The target was the thyroglobulin type-1 domain of human insulin-like growth factor-binding protein 5.

Target sequence: QGPCRRHMEASLQELKASPRMVPRAVYLPNCDRKGFYKRKQCKPSRGRKRGICWCVDKYGMKLPGMEYVDGDFQC

Starting antibody Fv: VH: QVQLVQSGAEVKKPGASVKVSCKGSGYTFIFKQLHWVRQAPGQRLEWIGEIKPLYGVAKYNQKFKGRVTLTVDISASTAYMELSSLRSEDTAVYYCARNRHWYLNIFDIWGQGTLVTVSS VL: DVVMTQSPLSLPVTPGEPASISCRSSQSLPSSNADEFFNWYLQKPGQSPQLLIYGGSDRLSGVPDRFSGSGSGTDFTLKISRVEAEDVGVYYCMQSFQSPPTFGQGTKVEIK

Computed backbone of the complex, before any changes:
Amino acid sequence: QGPCRRHMEASLQELKASPRMVPRAVYLPNCDRKGFYKRKQCKPSRGRKRGICWCVDKYGMKLPGMEYVDGDFQC
Amino acid sequence: QVQLVQSGAEVKKPGASVKVSCKGSGYTFIFKQLHWVRQAPGQRLEWIGEIKPLYGVAKYNQKFKGRVTLTVDISASTAYMELSSLRSEDTAVYYCARNRHWYLNIFDIWGQGTLVTVSS
Amino acid sequence: DVVMTQSPLSLPVTPGEPASISCRSSQSLPSSNADEFFNWYLQKPGQSPQLLIYGGSDRLSGVPDRFSGSGSGTDFTLKISRVEAEDVGVYYCMQSFQSPPTFGQGTKVEIK
């Protein structure tokens, strides 16, 4: 079982155990079909604000470079 | 209940090292970053560094680079901060804190703090 | 490093009255998401810091609605609509937009 899927399941369990927690307060990783991290990871949009995105390797470690706060870019 | 429990107070002489532990419970330890923050008497909070437990990857405030080492023992759900070459200005309460969010540094759970006193 | 400047540093209040604490960062990036990187913490006497507000204005679960955060760019404000005795302590703002994360000097709120 890939590390991203394990991470996503842990995040969903945290939300289930904390019914007053808003979903955007918890990081839900974006996983590929094999359960590894997708290259682009994003926090969901909030109202008119675009989500914040960043780049990771397949193991979820943030790649070097400038942090990106607006969501429209390519990794 | 989610908790971070730190090791007890330490008294050290200049030039010594100190290692503070932080045990996490009540959550999936490997998927929350742990951060270390200190507070010298009468001063503001100061970030020391962070560690991602899953791979043991640490990042340090450059102010402490070379003197601080962050490690984890995943099987014990415990993080460690070691500060070497202690000076009197390192006297502070040292906190571990959990980052709720992988990216945004939202410190939602804090340990109780560990007083480190450096005196001759 | 980004310098966070709080005002006032000492804030004596009468119970039931409002309180307002401001926090200014020495720099910011031009982004509509800058507020996502600003948090407020309370350190009650003899305790560890505790998170109150994240993302500029989001209250942590369990934090009373008398606490509200607002602001954008470089200027952020924490308001307490009616101060209670349990609200005494030192309030810190924090930015995490730029590494290292940095905290303000703290605002000591106390009952007069």

All structures and binding effects described here are model predictions, and experiments might show something different.

The first variant combined H:Q33N + L:N33F (H: and L: mark the heavy and light chains, target residues have no prefix, and each chain is numbered sequentially). H:Gln33 in CDR-H1 made no lasting contact, while L:Asn33 in CDR-L1 touched Ile52 and hydrogen-bonded to Asp70 and the Arg50 backbone. The variant scored level with the parent sequence, which was retained. H:Asn33 stayed unengaged, and L:Phe33 lay against Ile52, Val69 and Asp70, so added nonpolar contact may have offset the lost hydrogen bonds.

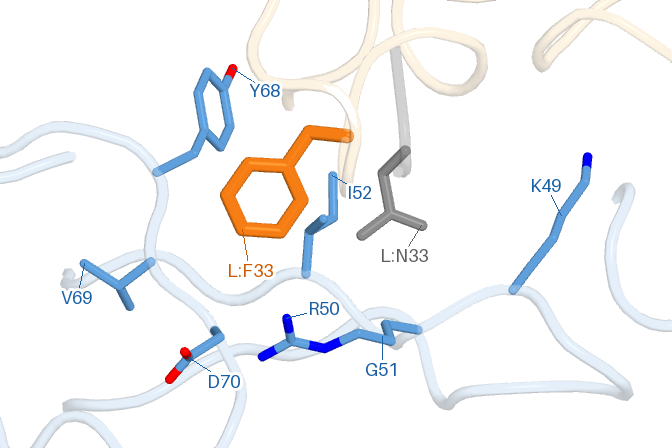
L:N33F near Arg50, Ile52, Val69 and Asp70, with the old side chain gray, the new one orange and target residues blue. Only one of the repeated predictions is pictured each time, with dashes for its possible hydrogen bonds; the text follows the consensus of the predictions, so the two can differ.

In H:Y103W + L:N33Y, the same asparagine was replaced along with H:Tyr103, a CDR-H3 residue resting on Trp54. Predicted binding was essentially unchanged, and neither substitution was kept. H:Trp103 reached a broader patch including Tyr27, Tyr37, Gln41 and Val56, and L:Tyr33 bonded to the Asp70 backbone. Contacts lost elsewhere, including the L:Asp35 salt bridge to Lys49, possibly cancelled these gains.

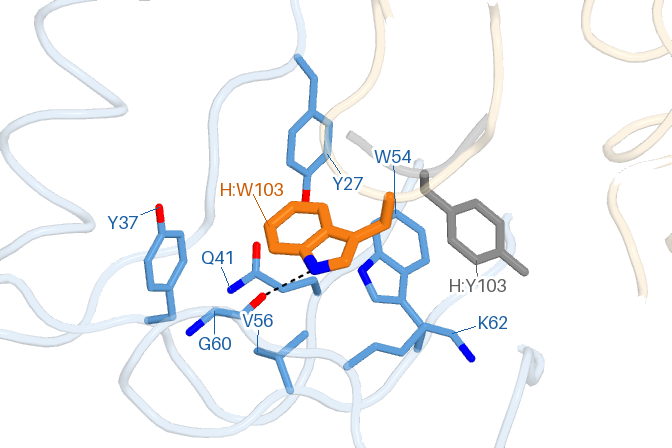
H:Y103W among Tyr27, Tyr37, Gln41, Trp54 and Val56.

L:F97L altered a CDR-L3 phenylalanine that only grazed Glu67. This variant scored about the same as the parent sequence and was set aside. The leucine met Tyr68, a contact that apparently added little in this setting.

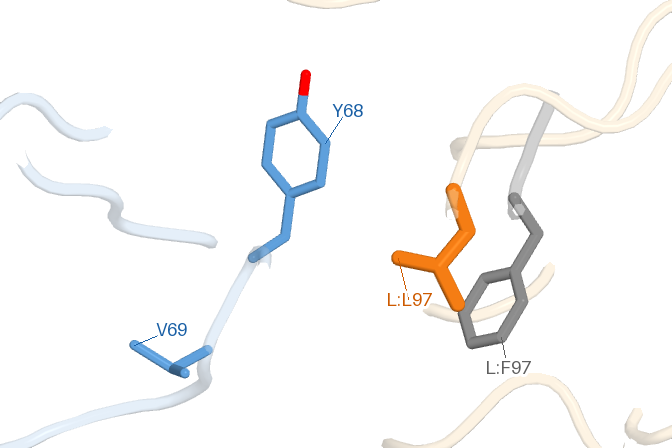
L:F97L beside Tyr68 and Val69.

H:R100L + H:W102F changed CDR-H3, where H:Arg100 lay against Ala25 and H:Trp102 touched His7 and Tyr27 while bonding to the Gly60 backbone. The pair scored above the parent sequence and was carried forward. H:Leu100 kept the Ala25 contact, and H:Phe102 retained only His7, so the contacts did not explain the gain. Leucine may suit the nonpolar alanine better than a charged side chain does, but neither substitution was tested alone.

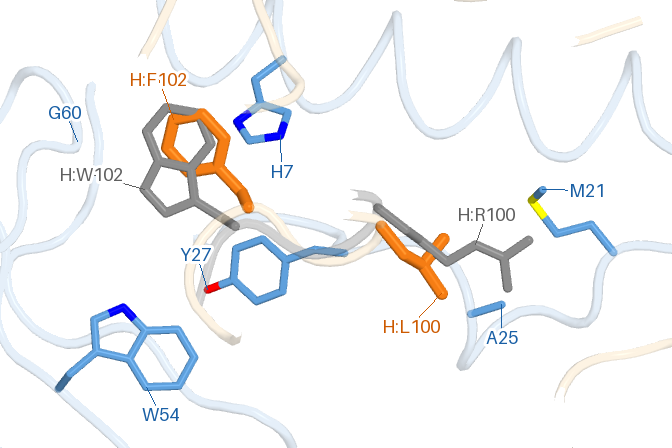
H:R100L + H:W102F with His7, Ala25, Tyr27 and Gly60.

L:F97L was then applied to the new parent sequence, in which L:Phe97 had no persistent partner. The result was expected to be a slightly stronger binder and was adopted. The leucine merely brushed Tyr68, and L:Ser31 lost its hydrogen bond to Asp70, leaving no evident structural reason. Given the earlier neutral result, this small effect may have depended on the altered CDR-H3.

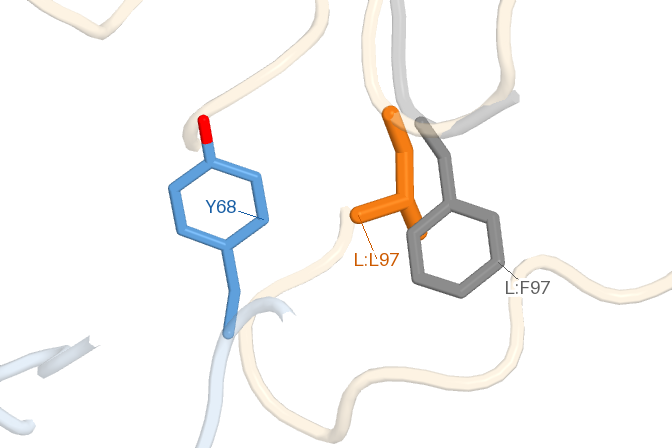
L:F97L next to Tyr68.

H:L100I + L:D35Q replaced the leucine on Ala25 and a CDR-L1 aspartate in marginal contact with Lys49. The variant scored below the parent sequence and was dropped. H:Ile100 still touched Ala25 and L:Gln35 skimmed Arg46, but H:Tyr55 lost its Met61 contact and its bond to the Tyr59 backbone. Either isoleucine's branching near the backbone or the removal of a negative charge beside basic target residues could have been responsible.

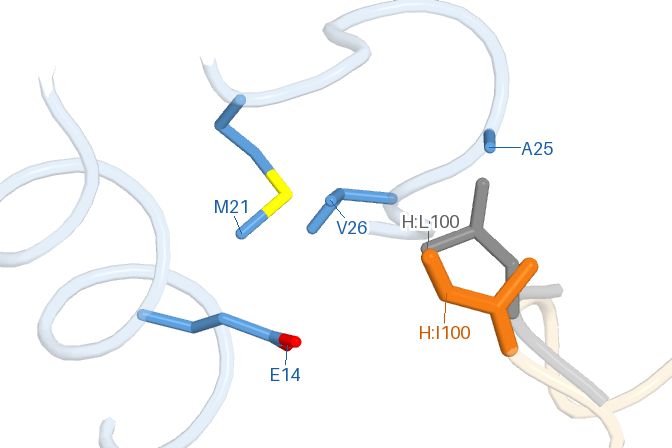
H:L100I with Glu14, Met21, Ala25 and Val26.

The next variant carried H:Y55R + H:H101T + H:Y103W + L:N33Y. In the parent sequence, H:Tyr55 of CDR-H2 engaged Tyr59 and Met61, H:His101 and H:Tyr103 both lay against Tyr27 and Trp54, and L:Asn33 touched Arg50 and Ile52. Expected to be a weaker binder, the combination was discarded. H:Arg55 kept only a Tyr59 contact, without the backbone hydrogen bond, and H:Thr101 met Ala25 instead of the aromatic rings. These losses probably outweighed the wider reach of H:Trp103 and a bond from L:Tyr33 to the Tyr68 backbone.

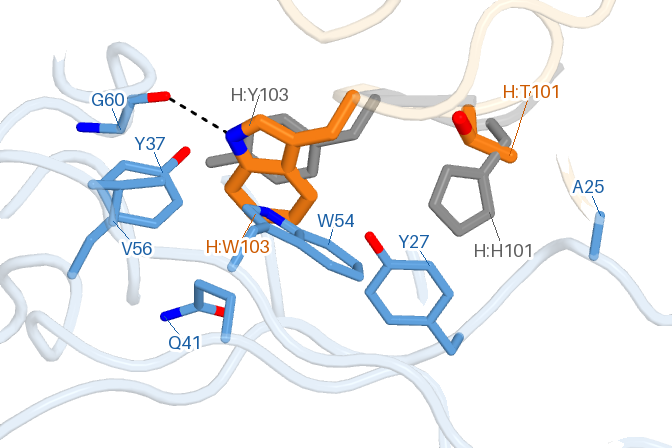
H:H101T + H:Y103W with Ala25, Tyr27, Tyr37 and Trp54.

H:H101D + H:Y103W + H:L104F + L:S96G again replaced the residues facing Tyr27 and Trp54, together with H:Leu104, which touched Ile52 and Tyr68, and the noncontacting L:Ser96 of CDR-L3. This variant scored above the parent sequence and succeeded it. H:Asp101 formed a hydrogen bond to Tyr27 and a salt bridge to Lys43, while L:Glu36 switched from Lys43 to Arg24. H:Trp103 spread across His7, Tyr27, Pro29, Tyr37, Gln41, Trp54, Val56 and Lys62 and bonded to the Gly60 backbone. H:Phe104 covered Ile52 and Trp54, and L:Gly96 remained unengaged. The larger rings plausibly filled this aromatic-rich surface better, although credit could not be assigned, and H:Y103W had brought no net gain in earlier combinations.

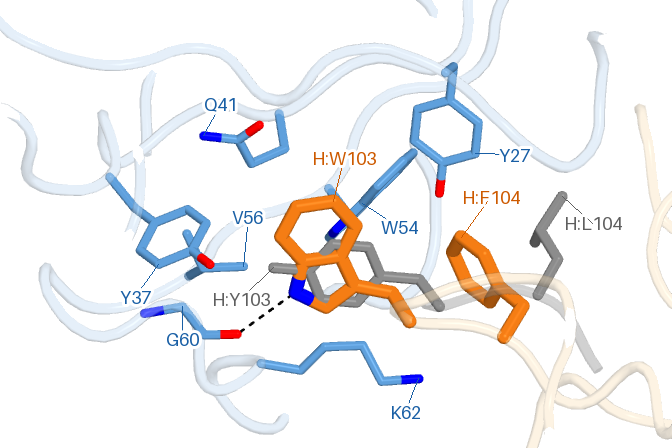
H:Y103W + H:L104F with Tyr27, Tyr37, Trp54, Val56 and Lys62.

H:V57L enlarged a CDR-H2 valine that rested on Met61. It scored on a par with the parent sequence and was not retained. Leucine touched the same methionine, suggesting that valine already supplied the useful nonpolar contact.

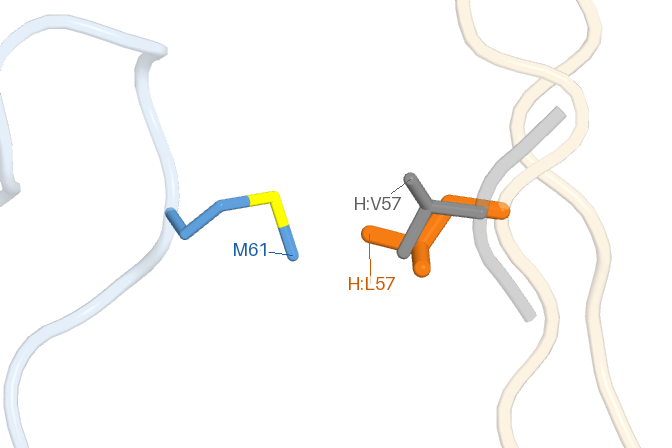
H:V57L beside Met61.

H:Y55R alone removed the tyrosine that lay against Tyr59 and Met61 and bonded to the Tyr59 backbone. The variant scored far below the parent sequence and was rejected. Arginine preserved only the contact with Tyr59, and farther away H:Asp101 lost its hydrogen bond to Tyr27. A flexible, charged chain apparently could not replace a ring offering both a flat surface and a hydroxyl group.

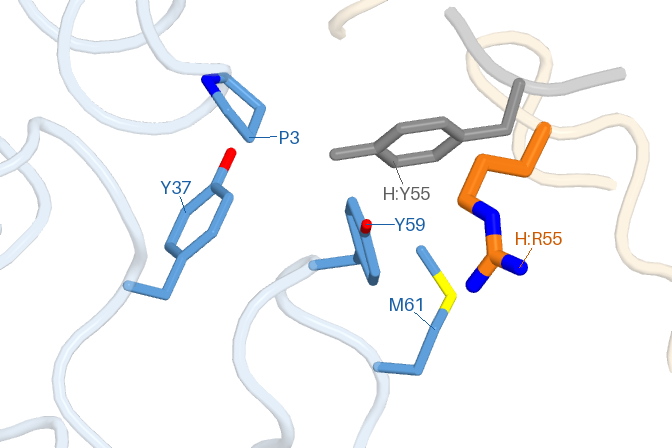
H:Y55R with Pro3, Tyr37, Tyr59 and Met61.

H:D101I exchanged the aspartate linked to Tyr27 and Lys43 for a nonpolar residue. Binding was expected to be about as strong, and the aspartate stayed. Isoleucine touched Tyr27 without either polar interaction, while H:Arg98 gained a salt bridge to Glu14. The Lys43 bridge therefore seemed dispensable, perhaps because burying a charge costs much of what pairing it returns.

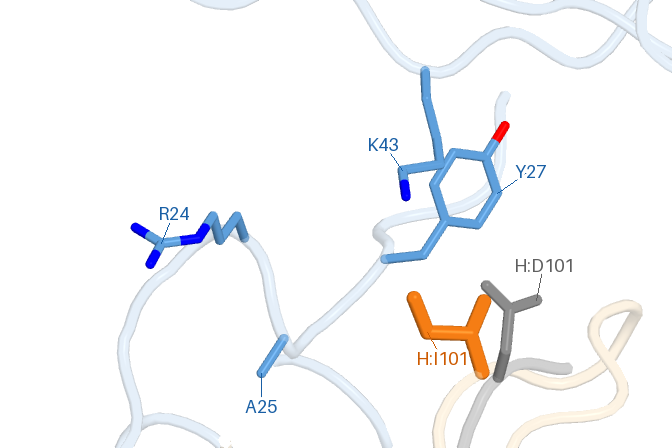
H:D101I with Arg24, Ala25, Tyr27 and Lys43.

H:W103I + L:E36W replaced the tryptophan spanning the Tyr27 and Trp54 patch and the CDR-L1 glutamate paired with Arg24. A much weaker binder was predicted, so the parent sequence stood. H:Ile103 reached only Trp54, whereas L:Trp36 met Lys43, Lys49 and Ile52 and bonded to the Arg50 backbone. Loss of the broad aromatic contact was a likely cause, though the light-chain substitution may have contributed.

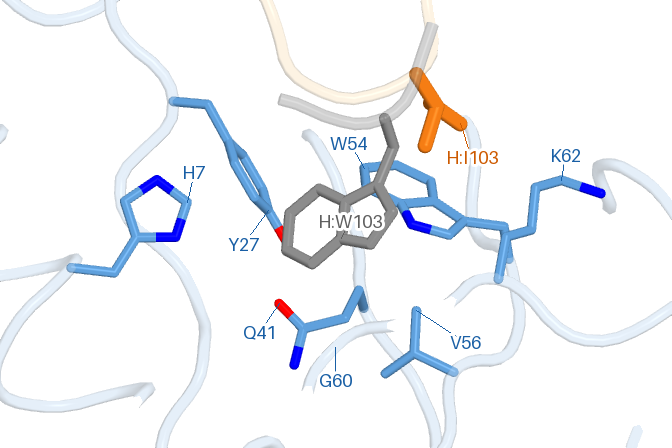
H:W103I with His7, Tyr27, Trp54 and Val56.

In H:Y55R + H:D101T + L:L29F + L:P30S, the replaced heavy-chain residues had engaged Tyr59 and Met61, and Tyr27 and Lys43, respectively. In CDR-L1, L:Leu29 had no regular partner and L:Pro30 grazed Tyr68. The variant scored far below the parent sequence and was dropped. H:Arg55 again touched only Tyr59, H:Thr101 scarcely reached Ala25, and the light-chain replacements made little or no contact. H:Y55R could have accounted for the decline, judging by its effect alone.

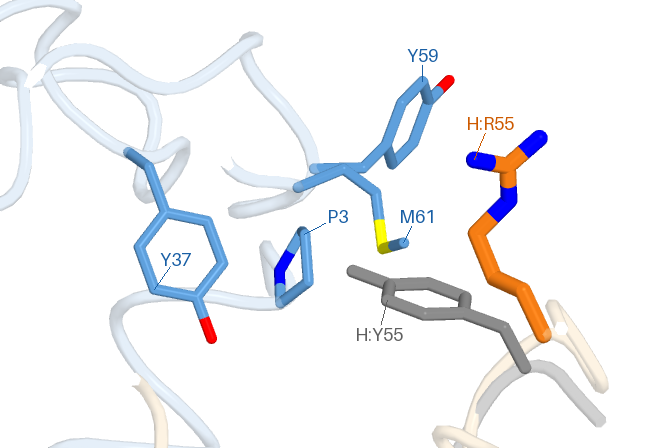
H:Y55R near Pro3, Tyr37, Tyr59 and Met61.

L:E36Q neutralized the glutamate bridged to Arg24. The variant scored about even with the parent sequence, which remained in place. Glutamine lay against Lys49 and bonded to the Arg50 backbone, which may have compensated for the missing salt bridge.

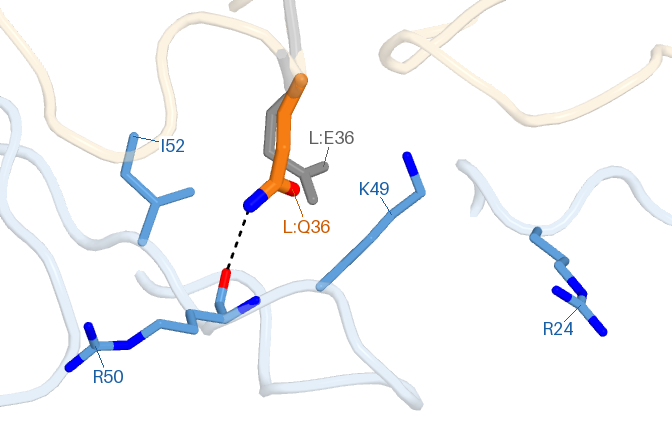
L:E36Q with Arg24, Lys49, Arg50 and Ile52.

H:L54R + L:E36D shortened that glutamate and replaced a CDR-H2 leucine lying at the edge of contact with Pro3 and Arg6. This pair was expected to be a far weaker binder and was not kept. H:Arg54 bonded to Tyr37 and the Pro3 backbone, and L:Asp36 paired with Lys49. However, H:Leu100 left Ala25 and Val26, and H:Asp101 lost its Tyr27 bond, suggesting that the new polar contacts came at the expense of the CDR-H3 fit.

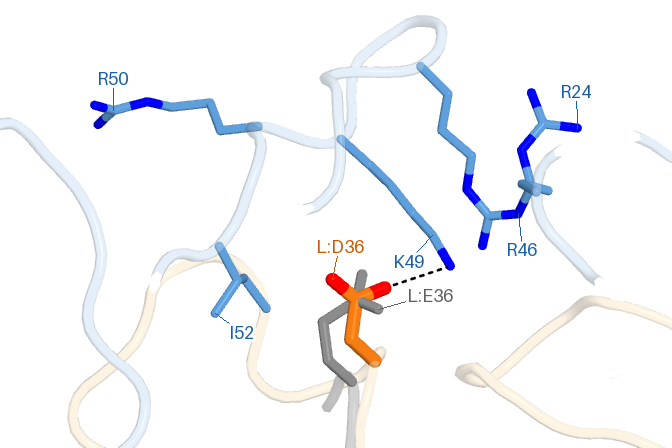
L:E36D with Arg24, Arg46, Lys49 and Ile52.

H:V57M lengthened the valine facing Met61. No appreciable change in binding was predicted, and valine was retained. Methionine kept the same partner, as leucine had, so this position appeared tolerant of nonpolar side chains of differing length.

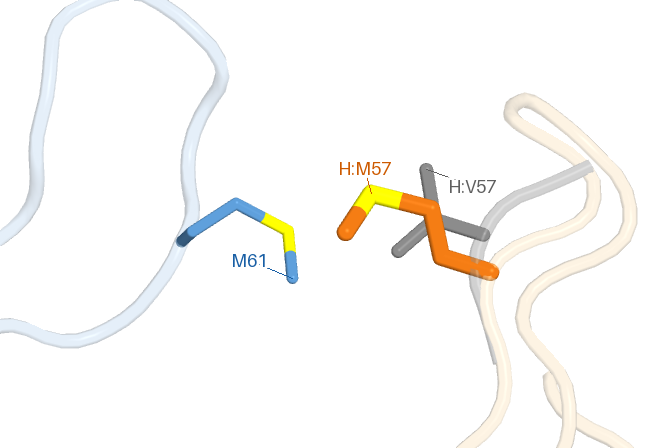
H:V57M beside Met61.

H:F31Y + H:K52L + H:F102L + L:R59L involved several loops. H:Phe31 in CDR-H1 had covered Arg6, His7 and Ala10 on a target helix, H:Lys52 in CDR-H2 had touched Met61, H:Phe102 had met His7, and L:Arg59 in CDR-L2 had been unengaged. The variant scored far below the parent sequence and was discarded. Each heavy-chain replacement kept its partners, H:Tyr31 added a hydrogen bond to Arg6, and L:Leu59 stayed free. These local contacts did not explain the drop, although separation of H:Leu100 from Ala25 and Val26, and of H:Val57 from Met61, suggested a poorer overall fit.

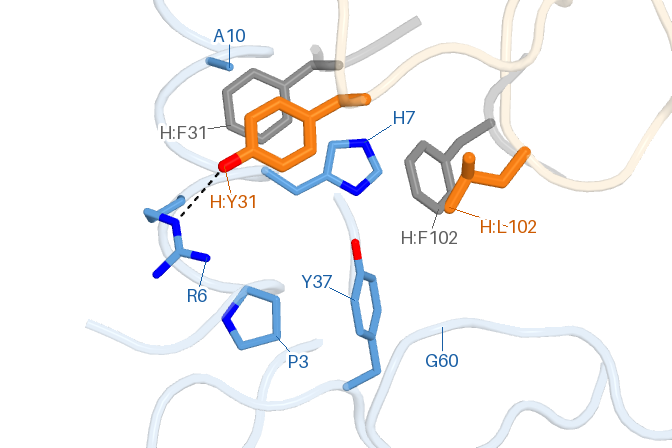
H:F31Y + H:F102L with Arg6, His7, Ala10 and Gly60.

H:Y55R + H:A58T + H:W103Y + L:L97F replaced the tyrosine on Tyr59 and Met61, a noncontacting CDR-H2 alanine, the tryptophan over Tyr27 and Trp54, and a leucine now touching Glu67. It scored below the parent sequence and was not adopted. The antibody shifted on the target, with H:Arg55 touching only Tyr59 and H:Thr58 unengaged. H:Tyr103 covered less than tryptophan had, though both it and L:Phe97 reached Tyr68. H:Y55R probably contributed, but the shift made attribution uncertain.

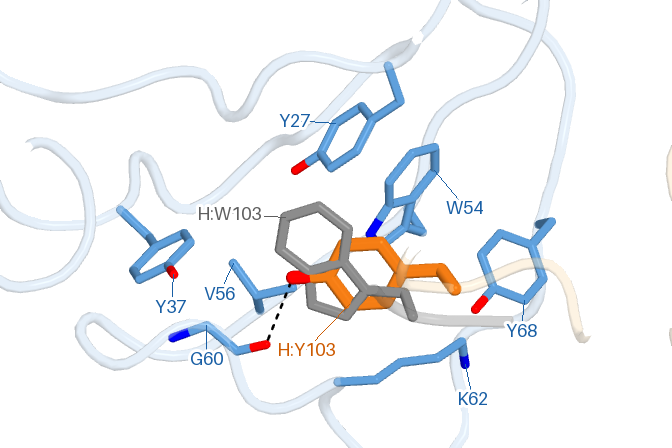
H:W103Y with Tyr27, Trp54, Val56 and Tyr68.

H:K32L + L:R59I removed a CDR-H1 lysine that formed a salt bridge with Glu14, along with the unengaged CDR-L2 arginine. The variant was expected to be a weaker binder, and the parent sequence was kept. H:Leu32 found no stable partner, and L:Ile59 only brushed Val22. Loss of the lysine's charge pair was a plausible cause, even though H:Arg98 took up a bridge to Glu14.

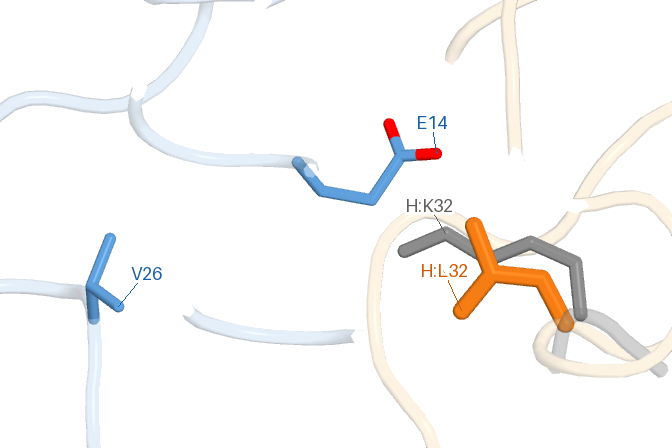
H:K32L with Glu14 and Val26.

The best design overall carried H:R100L + H:H101D + H:W102F + H:Y103W + H:L104F + L:S96G + L:F97L. It scored far above the starting antibody, and its interface was predicted with moderate confidence.

Final sequence: VH: QVQLVQSGAEVKKPGASVKVSCKGSGYTFIFKQLHWVRQAPGQRLEWIGEIKPLYGVAKYNQKFKGRVTLTVDISASTAYMELSSLRSEDTAVYYCARNLDFWFNIFDIWGQGTLVTVSS VL: DVVMTQSPLSLPVTPGEPASISCRSSQSLPSSNADEFFNWYLQKPGQSPQLLIYGGSDRLSGVPDRFSGSGSGTDFTLKISRVEAEDVGVYYCMQGLQSPPTFGQGTKVEIK

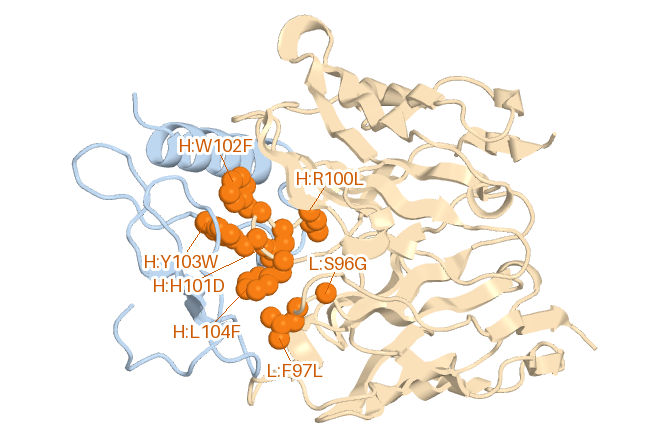
The final complex, with the target pale blue, the binder pale orange and side chains that differ from the start as orange spheres.

For this target, the predictions favored a largely nonpolar, aromatic CDR-H3: H:Trp103 across the patch around Tyr27, Tyr37, Trp54 and Val56, H:Phe104 on Ile52 and Trp54, H:Phe102 on His7, and H:Leu100 on Ala25 and Val26. These residues arrived in groups, so the evidence supported them as combinations. The clearest single preference was for tyrosine over arginine at H:55, where the ring met Tyr59 and Met61 and the residue bonded to the target backbone. On the helix, the favored design kept H:Phe31 against Arg6, His7 and Ala10, and a positive H:Lys32 opposite Glu14. Its light chain covered Ile52 with L:Asn33 and L:Phe37 and paired acidic residues with Arg24 and Lys49, while leucine at L:97 offered at most a slight advantage.

The predictions tolerated valine, leucine or methionine at H:57, aspartate or isoleucine at H:101, and glutamate or glutamine at L:36. They argued against arginine at H:55 and, less directly, against combinations that shrank H:103, removed the charge at H:32 or drew H:Leu100 away from Ala25. New peripheral hydrogen bonds and salt bridges did not rescue predicted binding when these central contacts were disturbed.